Student: The target is a DUF5606 domain-containing protein: MNLHGIVSVSGKPGLWRAMAQSKTGFILESLDAQKLKLVVNLNTAKLAALEEITVFGEDEDLKLTDILEKMKALENIPDAKKADGKALRAFFREVAPDHDEEKVYASDIKKIISWFEILKSRPEFNAEPEAAAAETTETETPAE

The starting minibinder is: QEREARAERIYEEFRREFRPEFERLLDEGNDELLEELQQKFLDFLERRGIRDPAEWAFFFDFMDERVFRERAERQ

All structures and binding outcomes here are computed predictions, not measurements.

What does the binder mutation pair p.Pro53Leu/p.Phe60Trp do?

Tutor: Predicted affinity falls sharply. In the parent sequence's helix 3, Pro53 rests on target Met19, and Phe60 on target Ile27 and Val39. The variant has no reliable pose. Tryptophan may crowd this hydrophobic patch, but either mutation could be responsible.

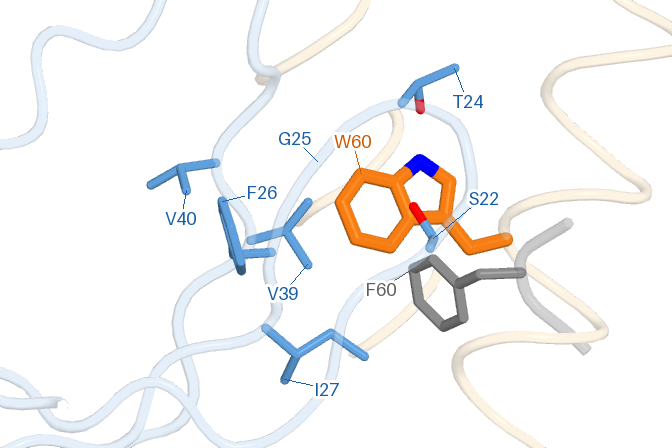
Mutation p.Phe60Trp near target Ile27 and Val39, with the old side chain gray, the new one orange and target residues blue. These views use one predicted model apiece and draw its polar contacts as dashes; the description keeps to bonds found in a majority of the models.

Student: What about p.Glu35Phe/p.Leu42Asp/p.Phe60Tyr?

Tutor: It ranks far lower, with no dependable placement. In helix 2, Glu35 hydrogen-bonds to the target's Asn41 backbone and Thr44, while Leu42 lies against target Ile27, Lys37 and Val39. Phenylalanine cannot make those bonds, and burying aspartate's charge is probably costly.

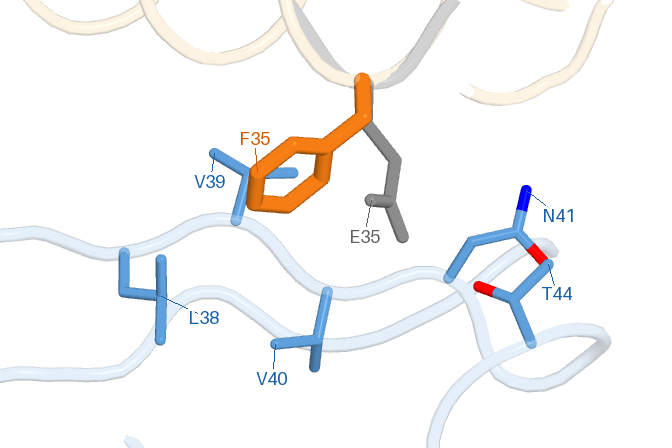
Mutation p.Glu35Phe laid onto the parent's pose, near target Asn41 and Thr44.

Student: And p.Trp56Phe/p.Phe60Leu/p.Asp61Val?

Tutor: Predicted affinity drops steeply, and the pose is uncertain. Binder Trp56 covers target Ile27 and Lys37; binder Asp61 meets target Ser22 and Lys23, hydrogen-bonding to the latter's backbone. Shrinking two aromatics while removing that bond may loosen helix 3's hold.

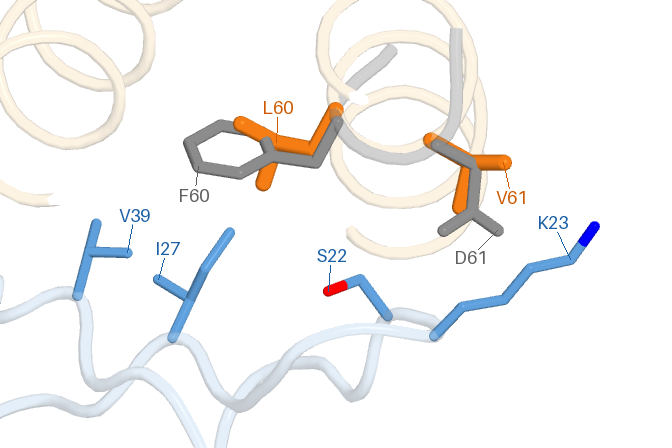
Mutations p.Phe60Leu/p.Asp61Val laid onto the parent's pose, near target Ser22, Lys23, Ile27 and Val39.

Student: How does p.Asp31Phe/p.Glu35Trp fare?

Tutor: It ranks lower. Binder Asp31 rests on target Thr44, whereas phenylalanine only grazes target Asn41 and Asn43. Tryptophan trades glutamate's bonds for one to the target's Val39 backbone and contact with its Val40. Binder Leu42 and Asp64 also lose target Ile27 and Thr24, respectively.

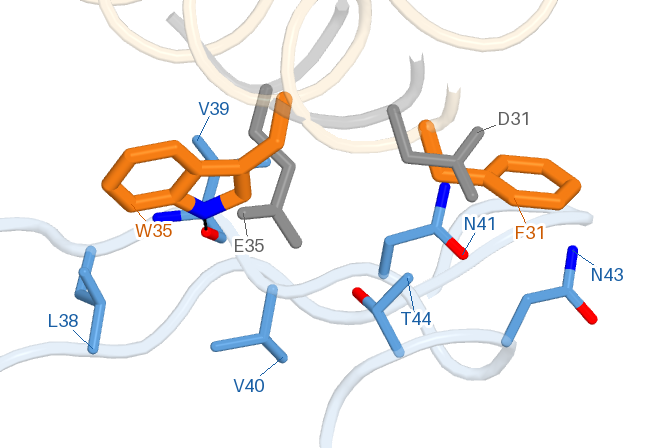
Mutations p.Asp31Phe/p.Glu35Trp near target Val39, Val40, Asn41 and Thr44.

Student: What happens with p.Pro53Met/p.Ala57Gln/p.Asp61Leu?

Tutor: Predicted affinity falls greatly, and no clear pose emerges. Binder Ala57 skims target Ala20, Gln21 and Ser22, so glutamine may lack room. Leucine also cannot reproduce aspartate's hydrogen bond to target Lys23.

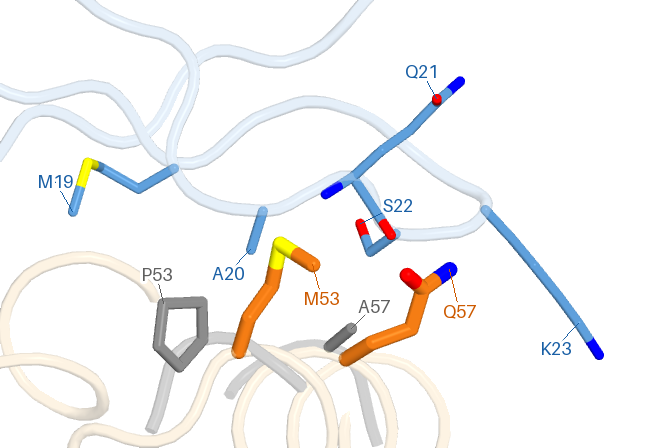
Mutations p.Pro53Met/p.Ala57Gln laid onto the parent's pose, along target Met19 to Lys23.

Student: And the trial of p.Glu35Leu/p.Ala57Val?

Tutor: The ranking is about level, so the parent sequence stays. Leucine replaces glutamate's bonds with packing against target Val39 and Val40, and binder Val57 and Phe60 engage target Ser22. These gains may offset the lost bonds and contacts shed by binder Gln38, Leu42 and Asp64.

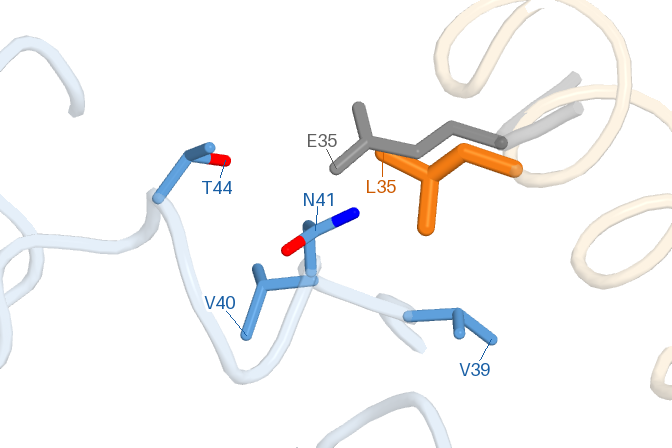
Mutation p.Glu35Leu near target Val39, Val40, Asn41 and Thr44.

Student: What does p.Gln38Leu/p.Gln39Ser/p.Ala57Thr do?

Tutor: Predicted affinity falls. Binder Gln39 hydrogen-bonds to the target backbone at Lys37 and Val39, while the shorter serine hardly reaches, a plausible cause. Leucine preserves contact with target Val39. New bonds from binder Thr57 to target Gln21's backbone and binder Asp31 to target Asn41 apparently cannot compensate.

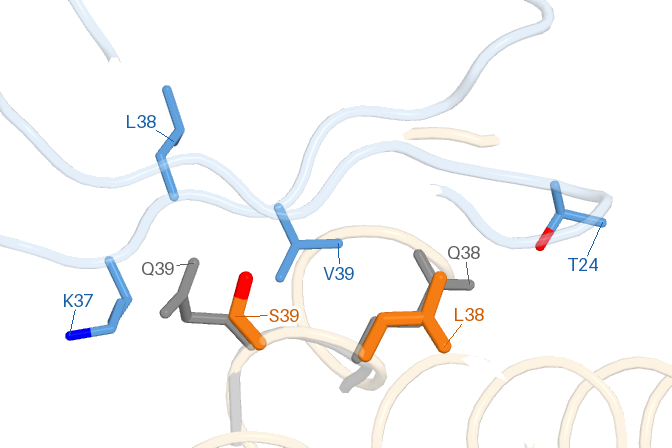
Mutations p.Gln38Leu/p.Gln39Ser near target Lys37 and Val39.

Student: What about p.Glu32Tyr?

Tutor: Predicted affinity rises, making this the parent sequence. Glutamate has no lasting target contact, whereas tyrosine lies against Thr44 in a target loop. Its broad ring probably extends the interface, although binder Gln38 loses target Val39.

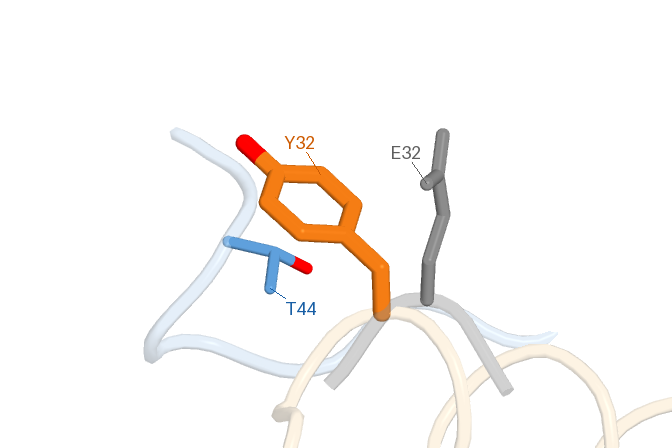
Mutation p.Glu32Tyr beside target Thr44.

Student: How does p.Phe60Ile/p.Glu73Arg compare?

Tutor: It ranks higher, and both mutations carry forward. Isoleucine only brushes target Ser22 and Ile27, and binder position 73 has no steady contact either way. Binder Gln38 regains target Val39, but binder Leu42 and Asp64 lose contacts. These changes do not readily explain the gain.

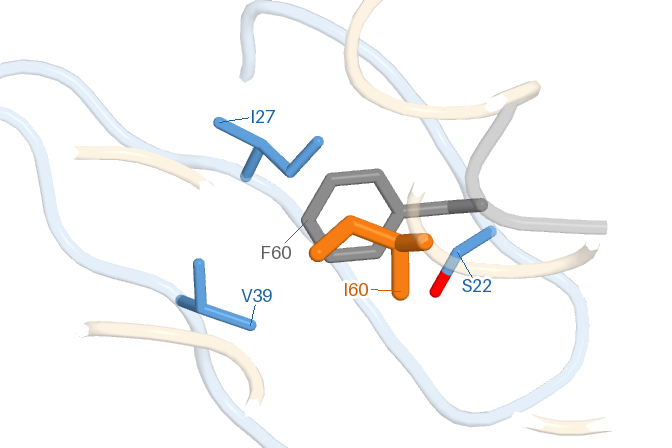
Mutation p.Phe60Ile near target Ser22, Ile27 and Val39.

Student: And p.Asp31Ala/p.Gln39Arg/p.Leu42Asn?

Tutor: This ranks far lower and has no trustworthy pose. In the parent sequence, Asp31 now touches target Asn43, while Gln39 and Leu42 engage the target strand at Lys37 and Val39. Arginine may disrupt the backbone bonds, and polar asparagine probably replaces leucine's packing poorly.

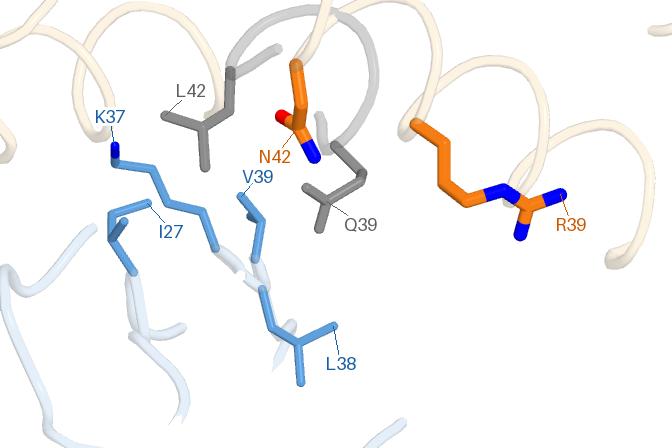
Mutations p.Gln39Arg/p.Leu42Asn near target Ile27, Lys37 and Val39.

Student: What comes of p.Leu34Pro/p.Glu46Gly/p.Asp61Phe?

Tutor: Predicted affinity plunges, leaving the placement unresolved. Binder Leu34 and Glu46 merely graze target Asn41 and Lys37, but proline and glycine could destabilize helix 2. Phenylalanine also removes the group that bonds to target Lys23.

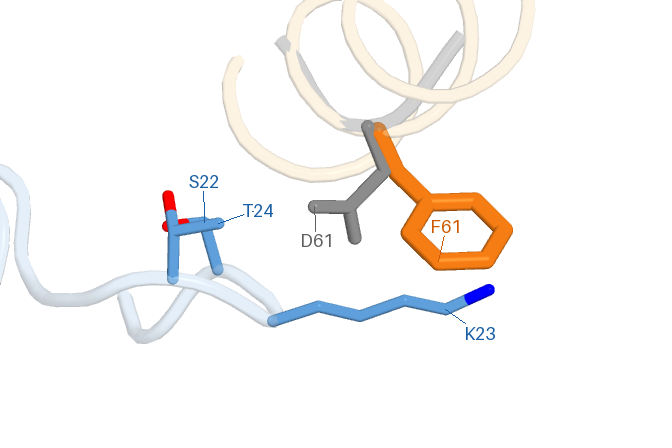
Mutation p.Asp61Phe laid onto the parent's pose, near target Ser22, Lys23 and Thr24.

Student: What about p.Met63Ala?

Tutor: It ranks much lower. Neither side chain steadily touches the target, yet binder Asp31 and Tyr32 lose target Asn43 and Thr44, and binder Glu35 loses its bond to target Asn41. Although binder Ala57 and Ile60 gain contacts, methionine may be needed to hold the helices in position.

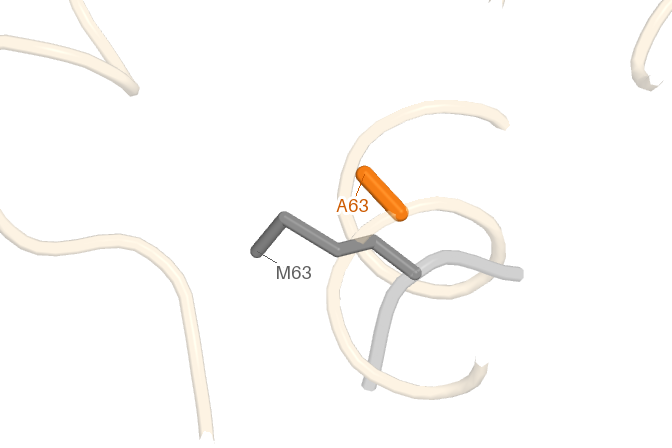
Mutation p.Met63Ala, with no target residue close enough to draw.

Student: And p.Glu8Arg/p.Glu46Leu/p.Phe68Met?

Tutor: Predicted affinity rises, and all three enter the parent sequence. Leucine settles against target Lys37, perhaps along its hydrocarbon stem, where glutamate scarcely touches. Binder Leu42 and Ile60 gain packing with target Ile27. Binder positions 8 and 68 make no steady target contact, but could contribute indirectly.

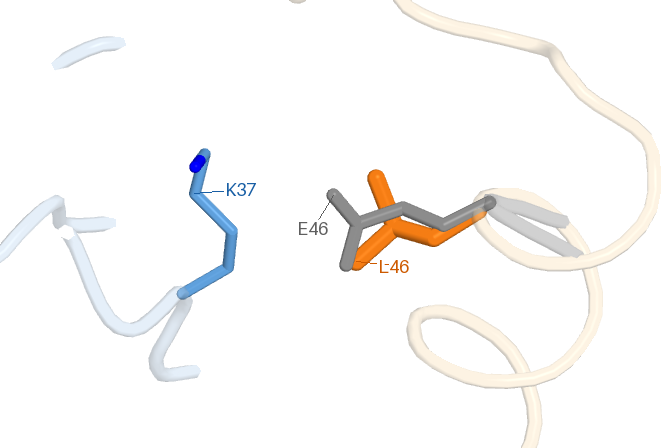
Mutation p.Glu46Leu beside target Lys37.

Student: How does p.Tyr32Glu/p.Pro53Val/p.Ile60Gln do?

Tutor: It ranks far lower. Valine contacts target Met19 and Ala20, but glutamate only skims target Thr44. Glutamine gives up isoleucine's packing against target Ile27 and Val39, and binder Leu42 loses target Ile27. Reduced nonpolar contact is a likely explanation.

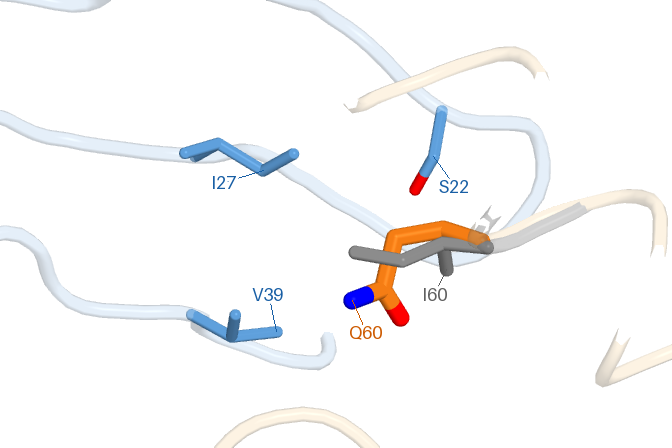
Mutation p.Ile60Gln near target Ser22, Ile27 and Val39.

Student: What about p.Glu35Gln/p.Leu46Ala/p.Asp61Phe?

Tutor: Predicted affinity falls heavily, with no reliable pose. Glutamine can still hydrogen-bond, but alanine offers target Lys37 less surface, and phenylalanine's side chain cannot bond to target Lys23's backbone. This trial cannot separate their effects.

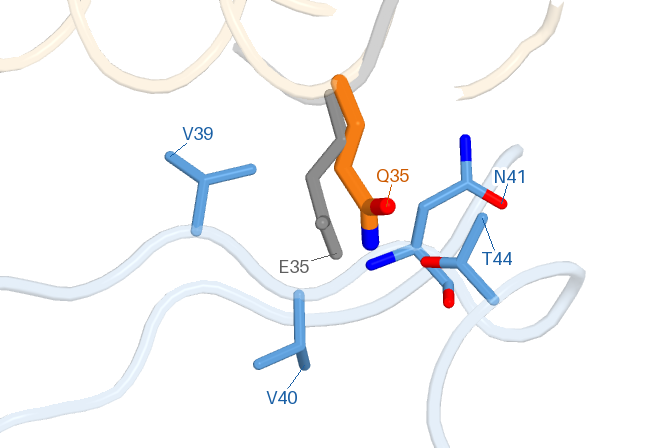
Mutation p.Glu35Gln laid onto the parent's pose, near target Asn41 and Thr44.

Student: And p.Glu12Arg/p.Glu13Ala/p.Asp31Pro?

Tutor: Predicted affinity is essentially unchanged, so none is kept. The two helix 1 positions remain off the interface, while binder residue 31 exchanges target Asn43 for Thr44, apparently an even trade.

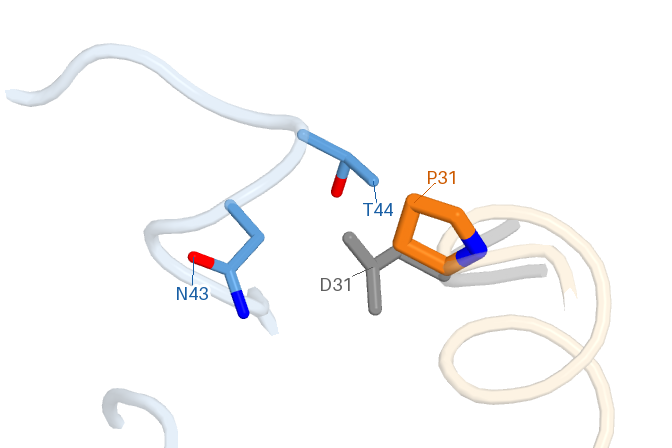
Mutation p.Asp31Pro near target Asn43 and Thr44.

Student: What does p.Leu42Trp/p.Pro53Val do?

Tutor: It ranks far lower, without a convincing pose. Leucine already fits against target Ile27, Lys37 and Val39, so tryptophan may be too bulky. Replacing the proline beside target Met19 could also matter.

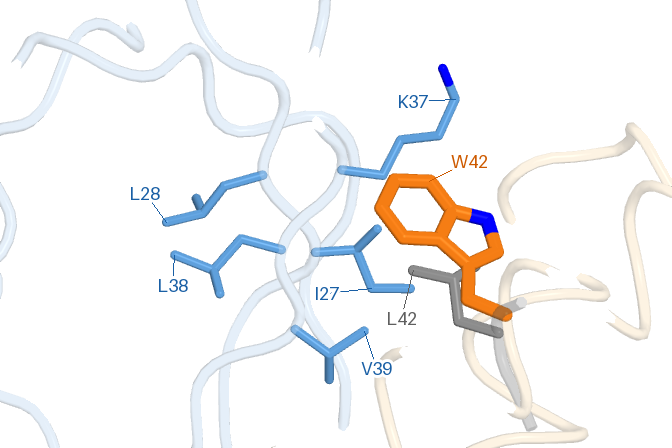
Mutation p.Leu42Trp near target Ile27, Lys37 and Val39.

Student: How about p.Arg47Ala?

Tutor: The ranking holds about steady, and the parent sequence stays. Neither side chain at this helix 2 position consistently contacts the target.

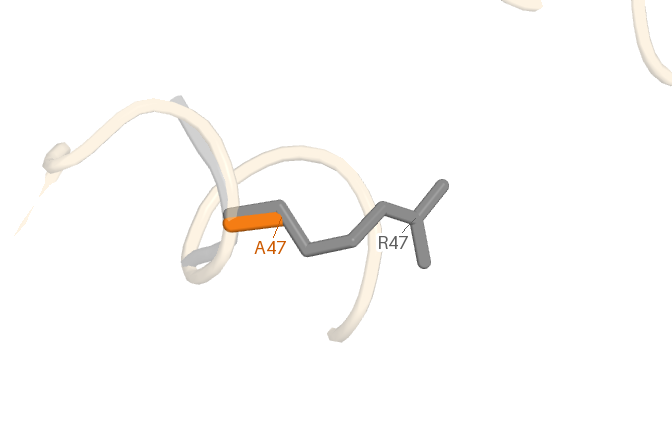
Mutation p.Arg47Ala, with no target residue close enough to draw.

Student: Which design ranks highest overall?

Tutor: The one carrying p.Glu8Arg/p.Glu32Tyr/p.Glu46Leu/p.Phe60Ile/p.Phe68Met/p.Glu73Arg. It ranks far above the start, and its interface is confidently predicted: QEREARARRIYEEFRREFRPEFERLLDEGNDYLLEELQQKFLDFLLRRGIRDPAEWAFFIDFMDERVMRERARRQ

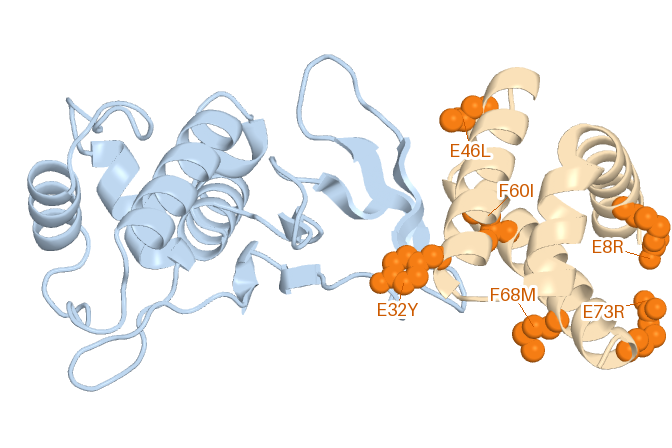
The final complex, with the target pale blue, the binder pale orange and side chains differing from the start as orange spheres.

Student: So what does this target want from a binder?

Tutor: The predictions favor hydrophobic cover over target Met19, Ile27, Lys37 and Val39, supplied by binder Leu42, Leu46, Pro53, Trp56 and Ile60, plus a tyrosine at binder position 32 against target Thr44. Around that patch, they favor polar side chains that reach the target backbone: binder Gln39, Asp61 and Glu35, although leucine at 35 is tolerated alongside Val57.

They disfavor polar or very bulky residues at binder position 42, hydrophobic replacements for Asp61, and glutamine at 60, though that evidence comes from combined mutations. The clearest single warning is against trimming binder Met63 to alanine, since it appears to support the interface from within.